# Substitutions in an antibody Fv against a DUF2750 protein

The target is a DUF2750 domain-containing protein from Eubacteriales.

Target sequence: MTSKEIQGVFAADKSKQYEYFIKKVADFEEVWSLKDDEGWATLGLEDREYFPVWPTREMAQLCAEEEWASYYPESIELEEFLTEWLSGLQEDNIRVTVMWHSGEGIDPDWERLKADIENELEKY

Starting Fv, numbered sequentially along each chain: VH: QVQLVQSGAEVKKPGASVKVSCKASGYTFKGFVMHWVRQAPGQGLEWIGKIYNRIGNTHFNQKFEDRATLTVDRSTSTVYMELSSLRSEDTAVYYCAKTDNTTMAYWGQGTTVTVSS VL: DIQMTQSPSSLSASVGDRVTITCRTSGNIDDDLAWYQQKPGKAPKLLIYNADNLADAVPSRFSGSGSGTDYTLTISSLQPEDFATYYCQHDNNFSSTFGGGTKVEIK

Predicted starting complex, target first:
């Protein structure tokens, strides 16, 4: 991914960013987040905790700033994400925020996110 | 069946540290939250903090934030609570508790920590 | 942080009585409230979750109700084994808070 491509995706409206995420994770069969030696990054909004995800290493790396400056991109295999991670995050009541950038993201519930990715996978 | 087994009683002097273990069994060791709660003699329940096993994040009661540490050893399914700079007021029974659907459904047997000169 | 005010701090009742215990919160907790029973020398036991759901193997004489900032635990007909201390509790992703407890004693 080029810096210009990344900037263009983040400049699109939220529905386009979400569609981009769904298509990329279905195509590449991996989901990216940030972690350090102790654990994975999360963020808090309005007394809710969110697990951030991005479709590429480069997009996750762009967001490794400020409180996440010591974090590094790490991938999760898509099958593991769909079958284990989403249910585990739901059990922990940790929501998912997609394409988090500049204080904003898309926050589907766990079942909707799983369904949208599975629906995209059916196109292949 | 979910079971939580804690380490044995501890006697400590003021200024020391204590590390209490909580070994979990009878469930998938992914996607759970472990809480630590204490109860001083004759007092109510006081929340210390929690750790999310899958993602490793911790959150603490502000009262303990600078003295408490929670860690997990996923290979042994064991969570640890360490409390430093102990004082007599830290004398209590310390419990681990595992959530089920965001509530503390399973509790360890408790570990008595006594802090005295 | 949500403050939890539990009342009464203690009560005396007879076997067969209807007992109610209240828990008031400093802000709306959206029914994310649990009730626990604790007997002396034992770990707490979950009774009610999400304000009104009965936990597994808990007798039906226990019930939870309320919404917003006001919640109630009810024991419809007190039994000898129900003499204990009861706690309300709220949890979110970042913290957990217990009420001060209500000791239920036999009259």
């Amino acid at each position: 991914m080029t810096s210009k491509e990344i900037q263009g995706v983040f400049a699109a409206d939220k529905s386009k960013q979400y569609e981009y995420f769904i298509k990329k994770v279905a195509d590449f069969e991996e989901v990216w987040s940030l972690k350090d030696d102790e654990g994975w990054a999360t963020l808090g909004l309005e007394d809710r905790e969110y697990f951030p995800v991005w479709p590429t290493r480069e997009m996750a790396q762009l967001c490794a700033e400020e409180e996440w400056a010591s974090y590094y991109p790490e991938s999760i295999e898509l099958e593991e994400f769909l079958t284990e991670w989403l249910s585990g995050l739901q059990e922990d009541n940790i929501r998912v925020t997609v394409m988090w950038h500049s204080g904003e993201g898309i926050d589907p519930d766990w079942e909707r996110l799983k369904a949208d990715i599975e629906n995209e996978l059916e196109k292949y | 069946q979910v079971q939580l087994v804690q380490s044995g009683a501890e006697v400590k002097k003021p200024g020391a540290s204590v590390k209490v273990s909580c070994k979990a069994s009878g469930y998938t060791f992914k996607g759970f939250v472990m809480h630590w709660v204490r109860q001083a003699p004759g007092q109510g329940l006081e929340w210390i903090g929690k750790i999310y096993n899958r993602i490793g994040n911790t959150h603490f009661n502000q009262k303990f934030e600078d003295r408490a540490t929670l860690t997990v050893d996923r290979s042994t399914s064991t969570v640890y609570m360490e409390l430093s700079s102990l004082r007599s007021e830290d004398t209590a029974v310390y419990y681990c508790a595992k959530t089920d659907n965001t509530t503390m459904a399973y509790w360890g047997q408790g570990t008595t920590v006594t802090v005295s000169s | 942080d949500i403050q939890m005010t539990q009342s009464p701090s203690s009560l005396s009742a007879s076997v067969g009585d209807r007992v109610t215990i209240t828990c008031r919160t400093s802000g709306n907790i959206d029914d994310d409230l649990a009730w626990y029973q604790q007997k002396p020398g034992k770990a707490p036991k979950l009774l009610i979750y999400n304000a009104d759901n009965l936990a597994d193997a808990v007798p039906s004489r226990f019930s939870g109700s309320g919404s917003g900032t006001d919640y109630t635990l009810t024991i419809s007909s007190l039994q000898p084994e129900d003499f204990a201390t009861y706690y309300c509790q709220h949890d979110n992703n970042f913290s957990s808070t217990f009420g001060g407890g209500t000791k239920v004693e036999i009259k």

Every structure and effect described here is computed, and none has been confirmed by experiment.

## Round 1: VH Thr102

The substitution is histidine in place of VH Thr102, a CDR-H3 residue that only grazes target Glu91 and Asn93. Next to the starting sequence, the variant is predicted to bind worse, and it is dropped. The histidine cannot be placed reliably, so the contacts offer no explanation.

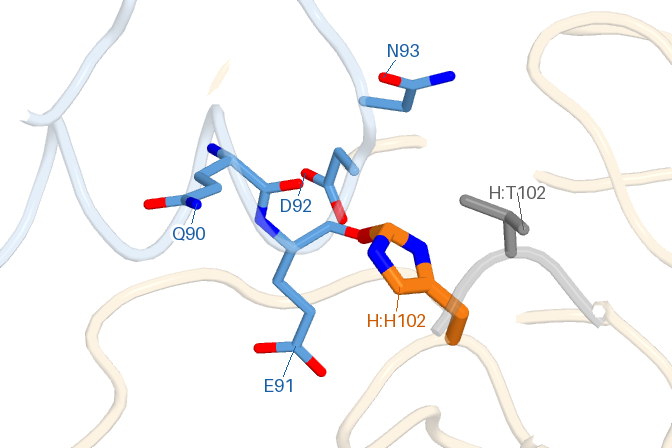
Histidine (orange) in place of VH Thr102 (gray), with target Gln90, Glu91, Asp92 and Asn93 in blue. The close-ups each come from a single predicted structure, whose polar contacts are dashed; some don't hold up in repeat predictions, and the text doesn't count them.

## Round 2: VH Arg54

Leucine goes in place of VH Arg54, which rests against target Glu84 and Trp85 from CDR-H2. Compared with the parent sequence, this produces tighter predicted binding, and the variant becomes the new parent.

The leucine lies against Trp85, Gly88 and Leu89 on a helical part of the target, while VH Lys30 gains a salt bridge to target Glu80. Although acidic residues lie nearby, this patch is nonpolar and probably suits a compact hydrocarbon better than a long, charged side chain.

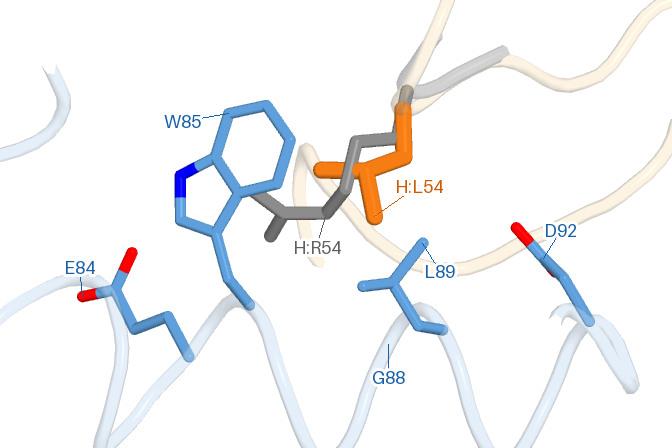
Leucine in place of VH Arg54, with target Glu84, Trp85, Gly88 and Leu89.

## Round 3: VH Val33

This round puts threonine in place of VH Val33, a CDR-H1 residue lying against target Asp92. With this substitution, the parent sequence is expected to be outperformed by a wide margin. Threonine is carried forward.

Thr33 hydrogen-bonds to Asp92 through both backbone and side chain, while VH Phe32 gives up its backbone bond to that residue. Threonine has nearly the shape of valine but trades a methyl for a hydroxyl, so it likely gives the aspartate a polar partner without needing more room.

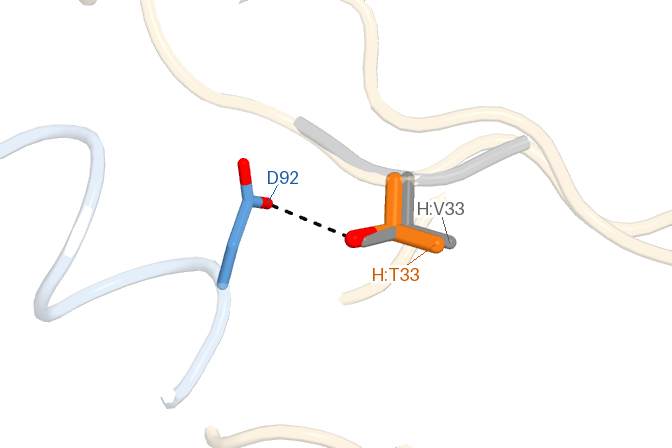
Threonine in place of VH Val33, with target Asp92.

## Round 4: VH His59

Threonine is tried in place of VH His59, which touches and hydrogen-bonds to Glu49 on a target strand. The substitution is predicted to be a major setback, so histidine stays. Thr59 has no well-defined position in the model. It may simply be too short to reach the glutamate.

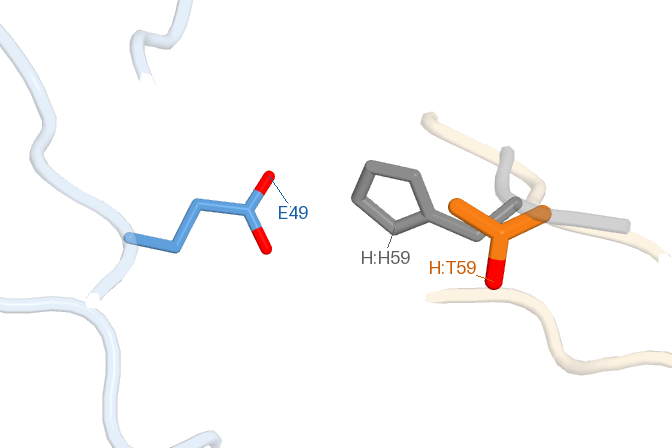
Threonine in place of VH His59, with target Glu49.

## Round 5: VL Phe94

In CDR-L3, histidine goes in place of VL Phe94, whose ring covers target Gly44, Asp47, Arg48 and Glu49. The change sharply weakens computed affinity and is not kept.

His94 only brushes Glu49. Three other residues lose contacts too: VH Ile55 with target Trp85, VH His59 its packing against Glu49, and VL Asn93 its bond to the Glu49 backbone. The larger, nonpolar phenyl ring probably helps seat this whole side of the interface.

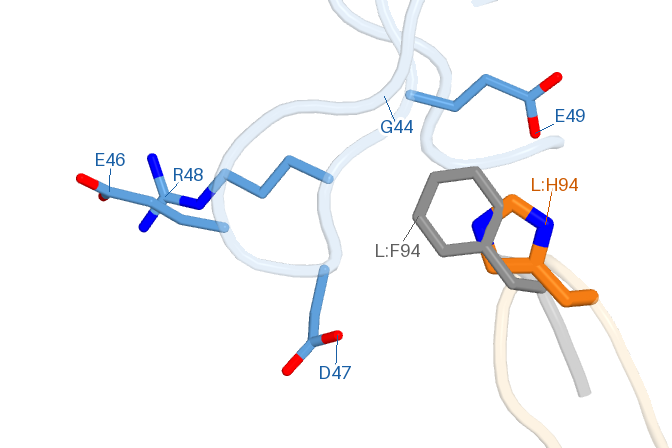
Histidine in place of VL Phe94, with target Gly44, Asp47, Arg48 and Glu49.

## Round 6: VH Ile55

The substitution is leucine in place of VH Ile55, which shares a backbone-to-backbone hydrogen bond with target Trp40 and nestles among Trp40, Trp85 and Ile94. Next to the parent sequence, the variant is predicted to bind about equally well. Isoleucine remains.

Leucine preserves those contacts and also reaches target Phe51 and Leu89. This hydrophobic pocket seems content with either isomer, and touching more residues brings no evident benefit.

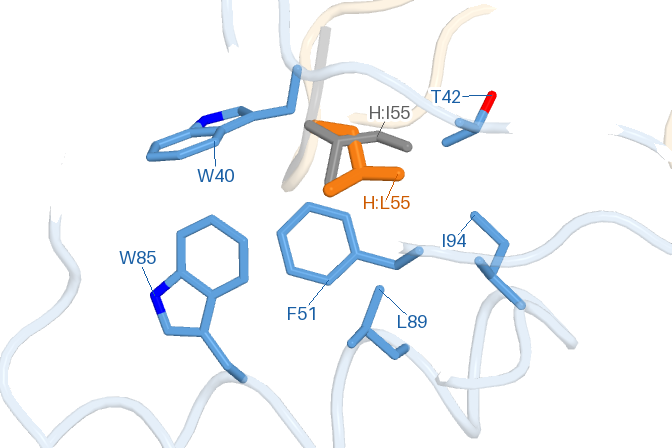
Leucine in place of VH Ile55, with target Trp40, Phe51, Trp85, Leu89 and Ile94.

## Round 7: VH Tyr52

Aspartate goes in place of VH Tyr52, a CDR-H2 residue that hydrogen-bonds to target Glu49 and lies against Glu49, Asp92 and Ile94. Compared with the parent sequence, this produces much looser modelled binding, and it is discarded.

The aspartate's placement is uncertain. It lacks the ring and donor hydroxyl of tyrosine, and its negative charge is probably unwelcome between two target carboxylates.

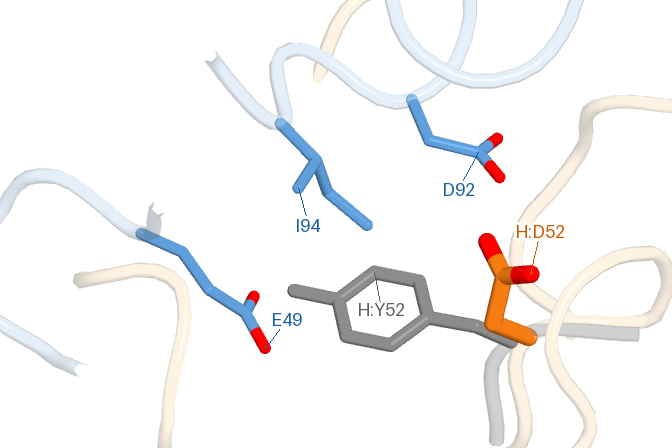
Aspartate in place of VH Tyr52, with target Glu49, Asp92 and Ile94.

## Round 8: VH Asn57 and Asp100

Two substitutions come together: tyrosine in place of VH Asn57 and glutamate in place of VH Asp100. Asn57 hydrogen-bonds to target Thr42 and the Trp40 backbone, while Asp100 sits near the like charge of target Glu91. If both go ahead, the parent sequence is expected to be by far the better binder, so the pair is set aside.

Neither new residue is modelled with confidence. A bulky tyrosine could disrupt the asparagine's close polar contacts, but this round cannot separate the two effects.

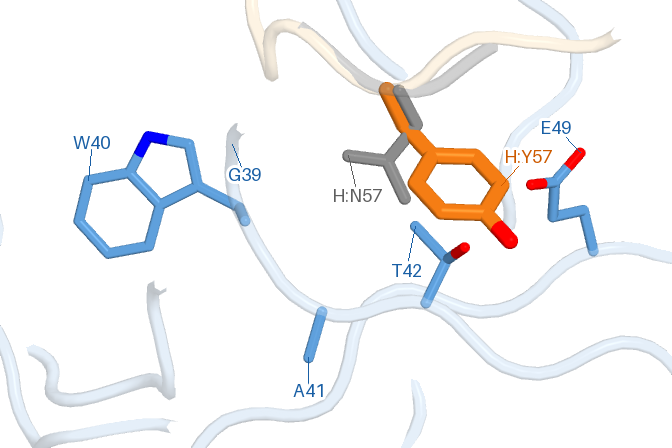
Tyrosine in place of VH Asn57, with target Gly39, Trp40, Ala41, Thr42 and Glu49.

## Round 9: VL Asn92

Aspartate is tried in place of VL Asn92, a CDR-L3 residue with no consistent target contact. By prediction it is likely a wash, and the parent sequence stands. The aspartate does not engage the target either, which may be why the added charge is tolerated.

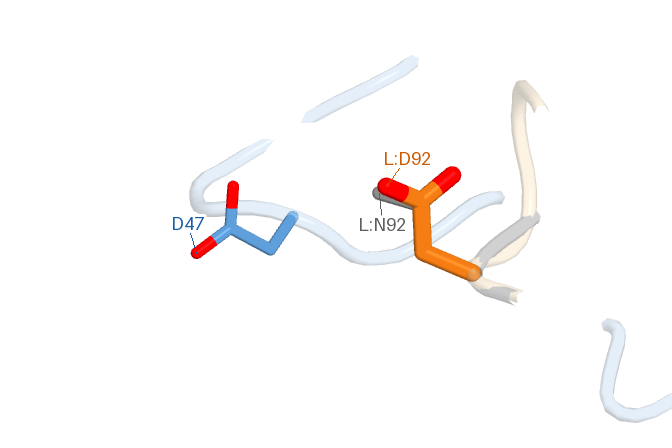
Aspartate in place of VL Asn92, with target Asp47.

## Round 10: VH Tyr52

Phenylalanine in place of VH Tyr52 removes just the hydroxyl from a residue that bonds to target Glu49 and contacts Glu49, Asp92 and Ile94. This greatly weakens predicted affinity, so tyrosine is retained.

The ring still meets Asp92 and Ile94 but loses Glu49, and both VH His59 and VL Phe94 stop packing against that glutamate. The hydroxyl appears to hold Glu49 where several binder residues can use it.

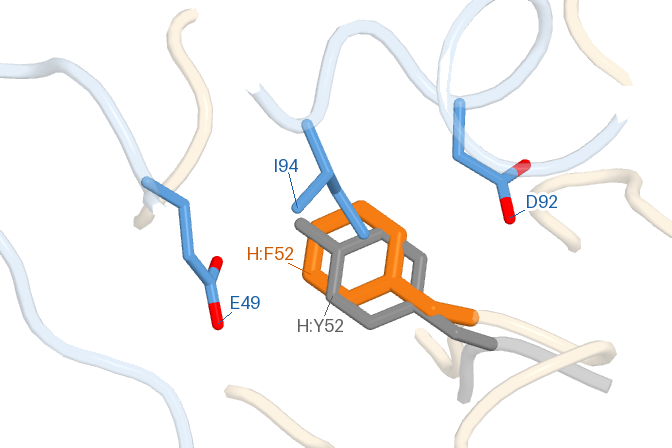
Phenylalanine in place of VH Tyr52, with target Glu49, Asp92 and Ile94.

## Round 11: VH Tyr52 and Gly56

This variant has valine in place of VH Tyr52 and serine in place of VH Gly56. The tyrosine spans target Glu49, Asp92 and Ile94, and the glycine skims target Glu38. Next to the parent sequence, the variant is predicted to bind far worse and is dropped.

Val52 contacts only Asp92, and Ser56 lightly touches target Glu38 and Gly39. VH Asn57 loses its bond to the target Trp40 backbone, and VH His59 its packing against Glu49. Loss of the tyrosine hydroxyl would fit rounds 7 and 10, though the serine may contribute.

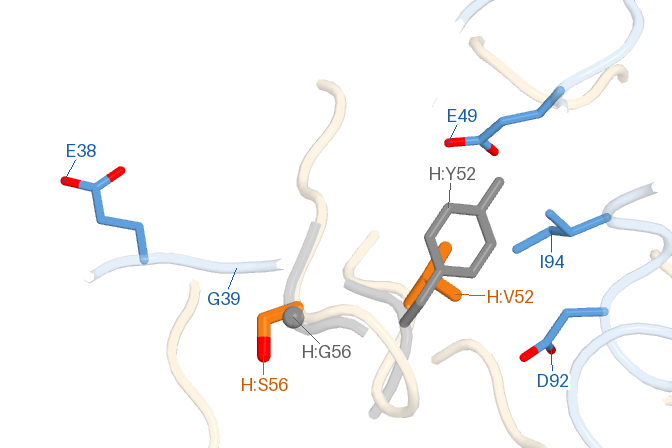
Valine in place of VH Tyr52 and serine in place of VH Gly56, with target Glu38, Gly39, Glu49, Asp92 and Ile94.

## Round 12: VH Phe29

Serine goes in place of VH Phe29, a CDR-H1 residue with no stable contact to the target. Compared with the parent sequence, it produces tighter computed binding and is carried forward. The serine makes no stable contact either, so the contacts do not explain the gain. An indirect effect on loop shape is possible.

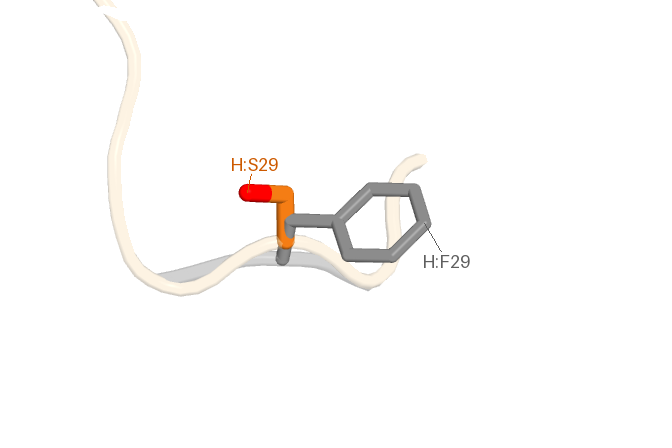
Serine in place of VH Phe29, with no target residue near enough to show.

## Round 13: VH Asn53 and Asp100

Phenylalanine in place of VH Asn53 is paired with glutamate in place of VH Asp100. Asn53 has no lasting target contact, and Asp100 lies near the similarly charged target Glu91. With both changes, the parent sequence is expected to be outperformed, and both are adopted.

Phe53 does not engage the target, Glu100 forms a backbone hydrogen bond to Glu91, and VH Leu54 loses touch with target Leu89. The new bond may help, but neither substitution is tested alone, and the same glutamate belongs to the unfavorable pair in round 8.

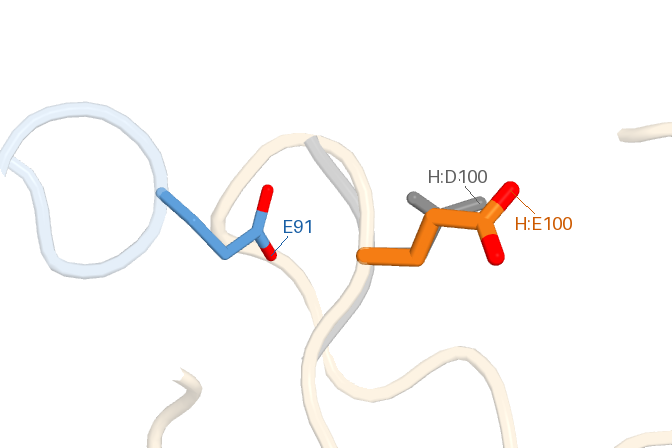
Glutamate in place of VH Asp100, with target Glu91.

## Round 14: VH Asn101

Leucine is tried in place of VH Asn101, a CDR-H3 residue whose backbone hydrogen-bonds to target Glu91. The substitution is predicted to be roughly a wash, and asparagine stays.

Leucine keeps that bond and leans on Glu91. VH Thr102 gains contact with target Asp92, and VL Asn93 gains hydrogen bonds to target Glu49 and Asn93. However, VL Asn93 loses its bond to the Glu49 backbone, and VH Glu100 its bond to Glu91. The gains and losses plausibly cancel.

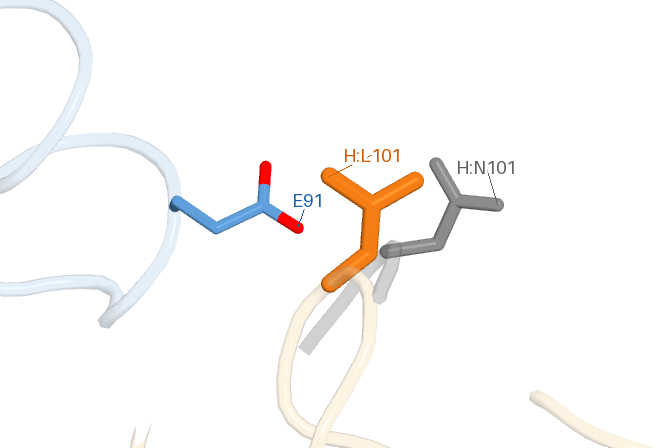
Leucine in place of VH Asn101, with target Glu91.

## Round 15: VH Phe32

Isoleucine goes in place of VH Phe32, which makes only glancing contact with target Glu91 and Asp92. This leaves modelled affinity about as it is, and the parent sequence is kept.

Ile32 bonds to Asp92 through its backbone. VH Leu54, VH Thr102 and VL Asn93 gain contact with target Leu89, Asn93 and Arg48, respectively. VH Glu100 and Asn101 both lose their backbone bonds to Glu91, which may offset those additions.

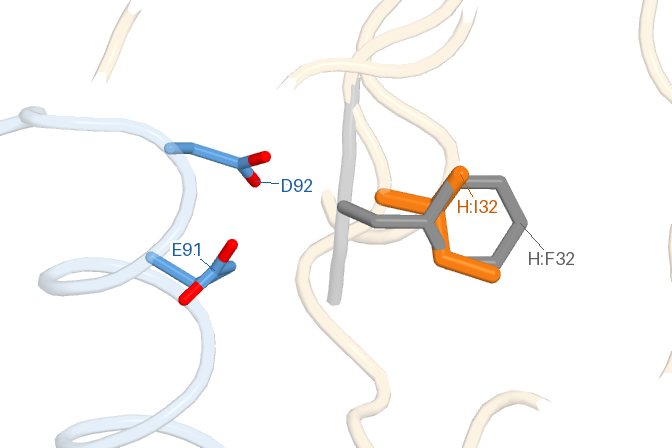
Isoleucine in place of VH Phe32, with target Glu91 and Asp92.

## The resulting design

The best design is the round 13 variant, carrying VH Ser29, Thr33, Phe53, Leu54 and Glu100 with an unchanged VL. It is predicted to bind far better than the starting Fv, and its interface is modelled with confidence.

Final sequence: VH: QVQLVQSGAEVKKPGASVKVSCKASGYTSKGFTMHWVRQAPGQGLEWIGKIYFLIGNTHFNQKFEDRATLTVDRSTSTVYMELSSLRSEDTAVYYCAKTENTTMAYWGQGTTVTVSS VL: DIQMTQSPSSLSASVGDRVTITCRTSGNIDDDLAWYQQKPGKAPKLLIYNADNLADAVPSRFSGSGSGTDYTLTISSLQPEDFATYYCQHDNNFSSTFGGGTKVEIK

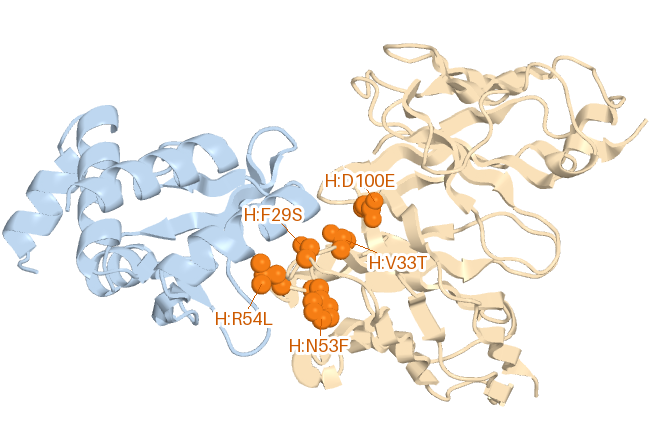
The final complex, with the target in pale blue, the binder in pale orange and the substituted side chains as orange spheres.

## What this target wants from a binder

The predictions favor hydrogen-bond donors facing the target's acidic residues. Target Glu49 is best served by tyrosine at VH 52 and histidine at VH 59, with phenylalanine at VL 94 alongside. Target Asp92 favors the small hydroxyl-bearing VH Thr33. In the final model, VH Thr99 and the backbones of VH 100 and 101 bond to target Glu91, VH Asn57 bonds to target Thr42, and VH Lys30 pairs with target Glu80 and Glu84.

On the nonpolar surface around target Trp40, Trp85 and Ile94, the predictions favor aliphatic side chains: leucine at VH 54, and isoleucine or leucine at VH 55. VH 32, VH 101 and VL 92 each tolerate the one alternative tried.

The predictions argue most strongly against disturbing the group around Glu49, whether by removing the VH Tyr52 hydroxyl, placing an acid there, shortening VH His59 or giving VL 94 a smaller polar ring. Histidine at VH 102 is also disfavored, and tyrosine at VH 57 is suspect, though it is tested only in a pair.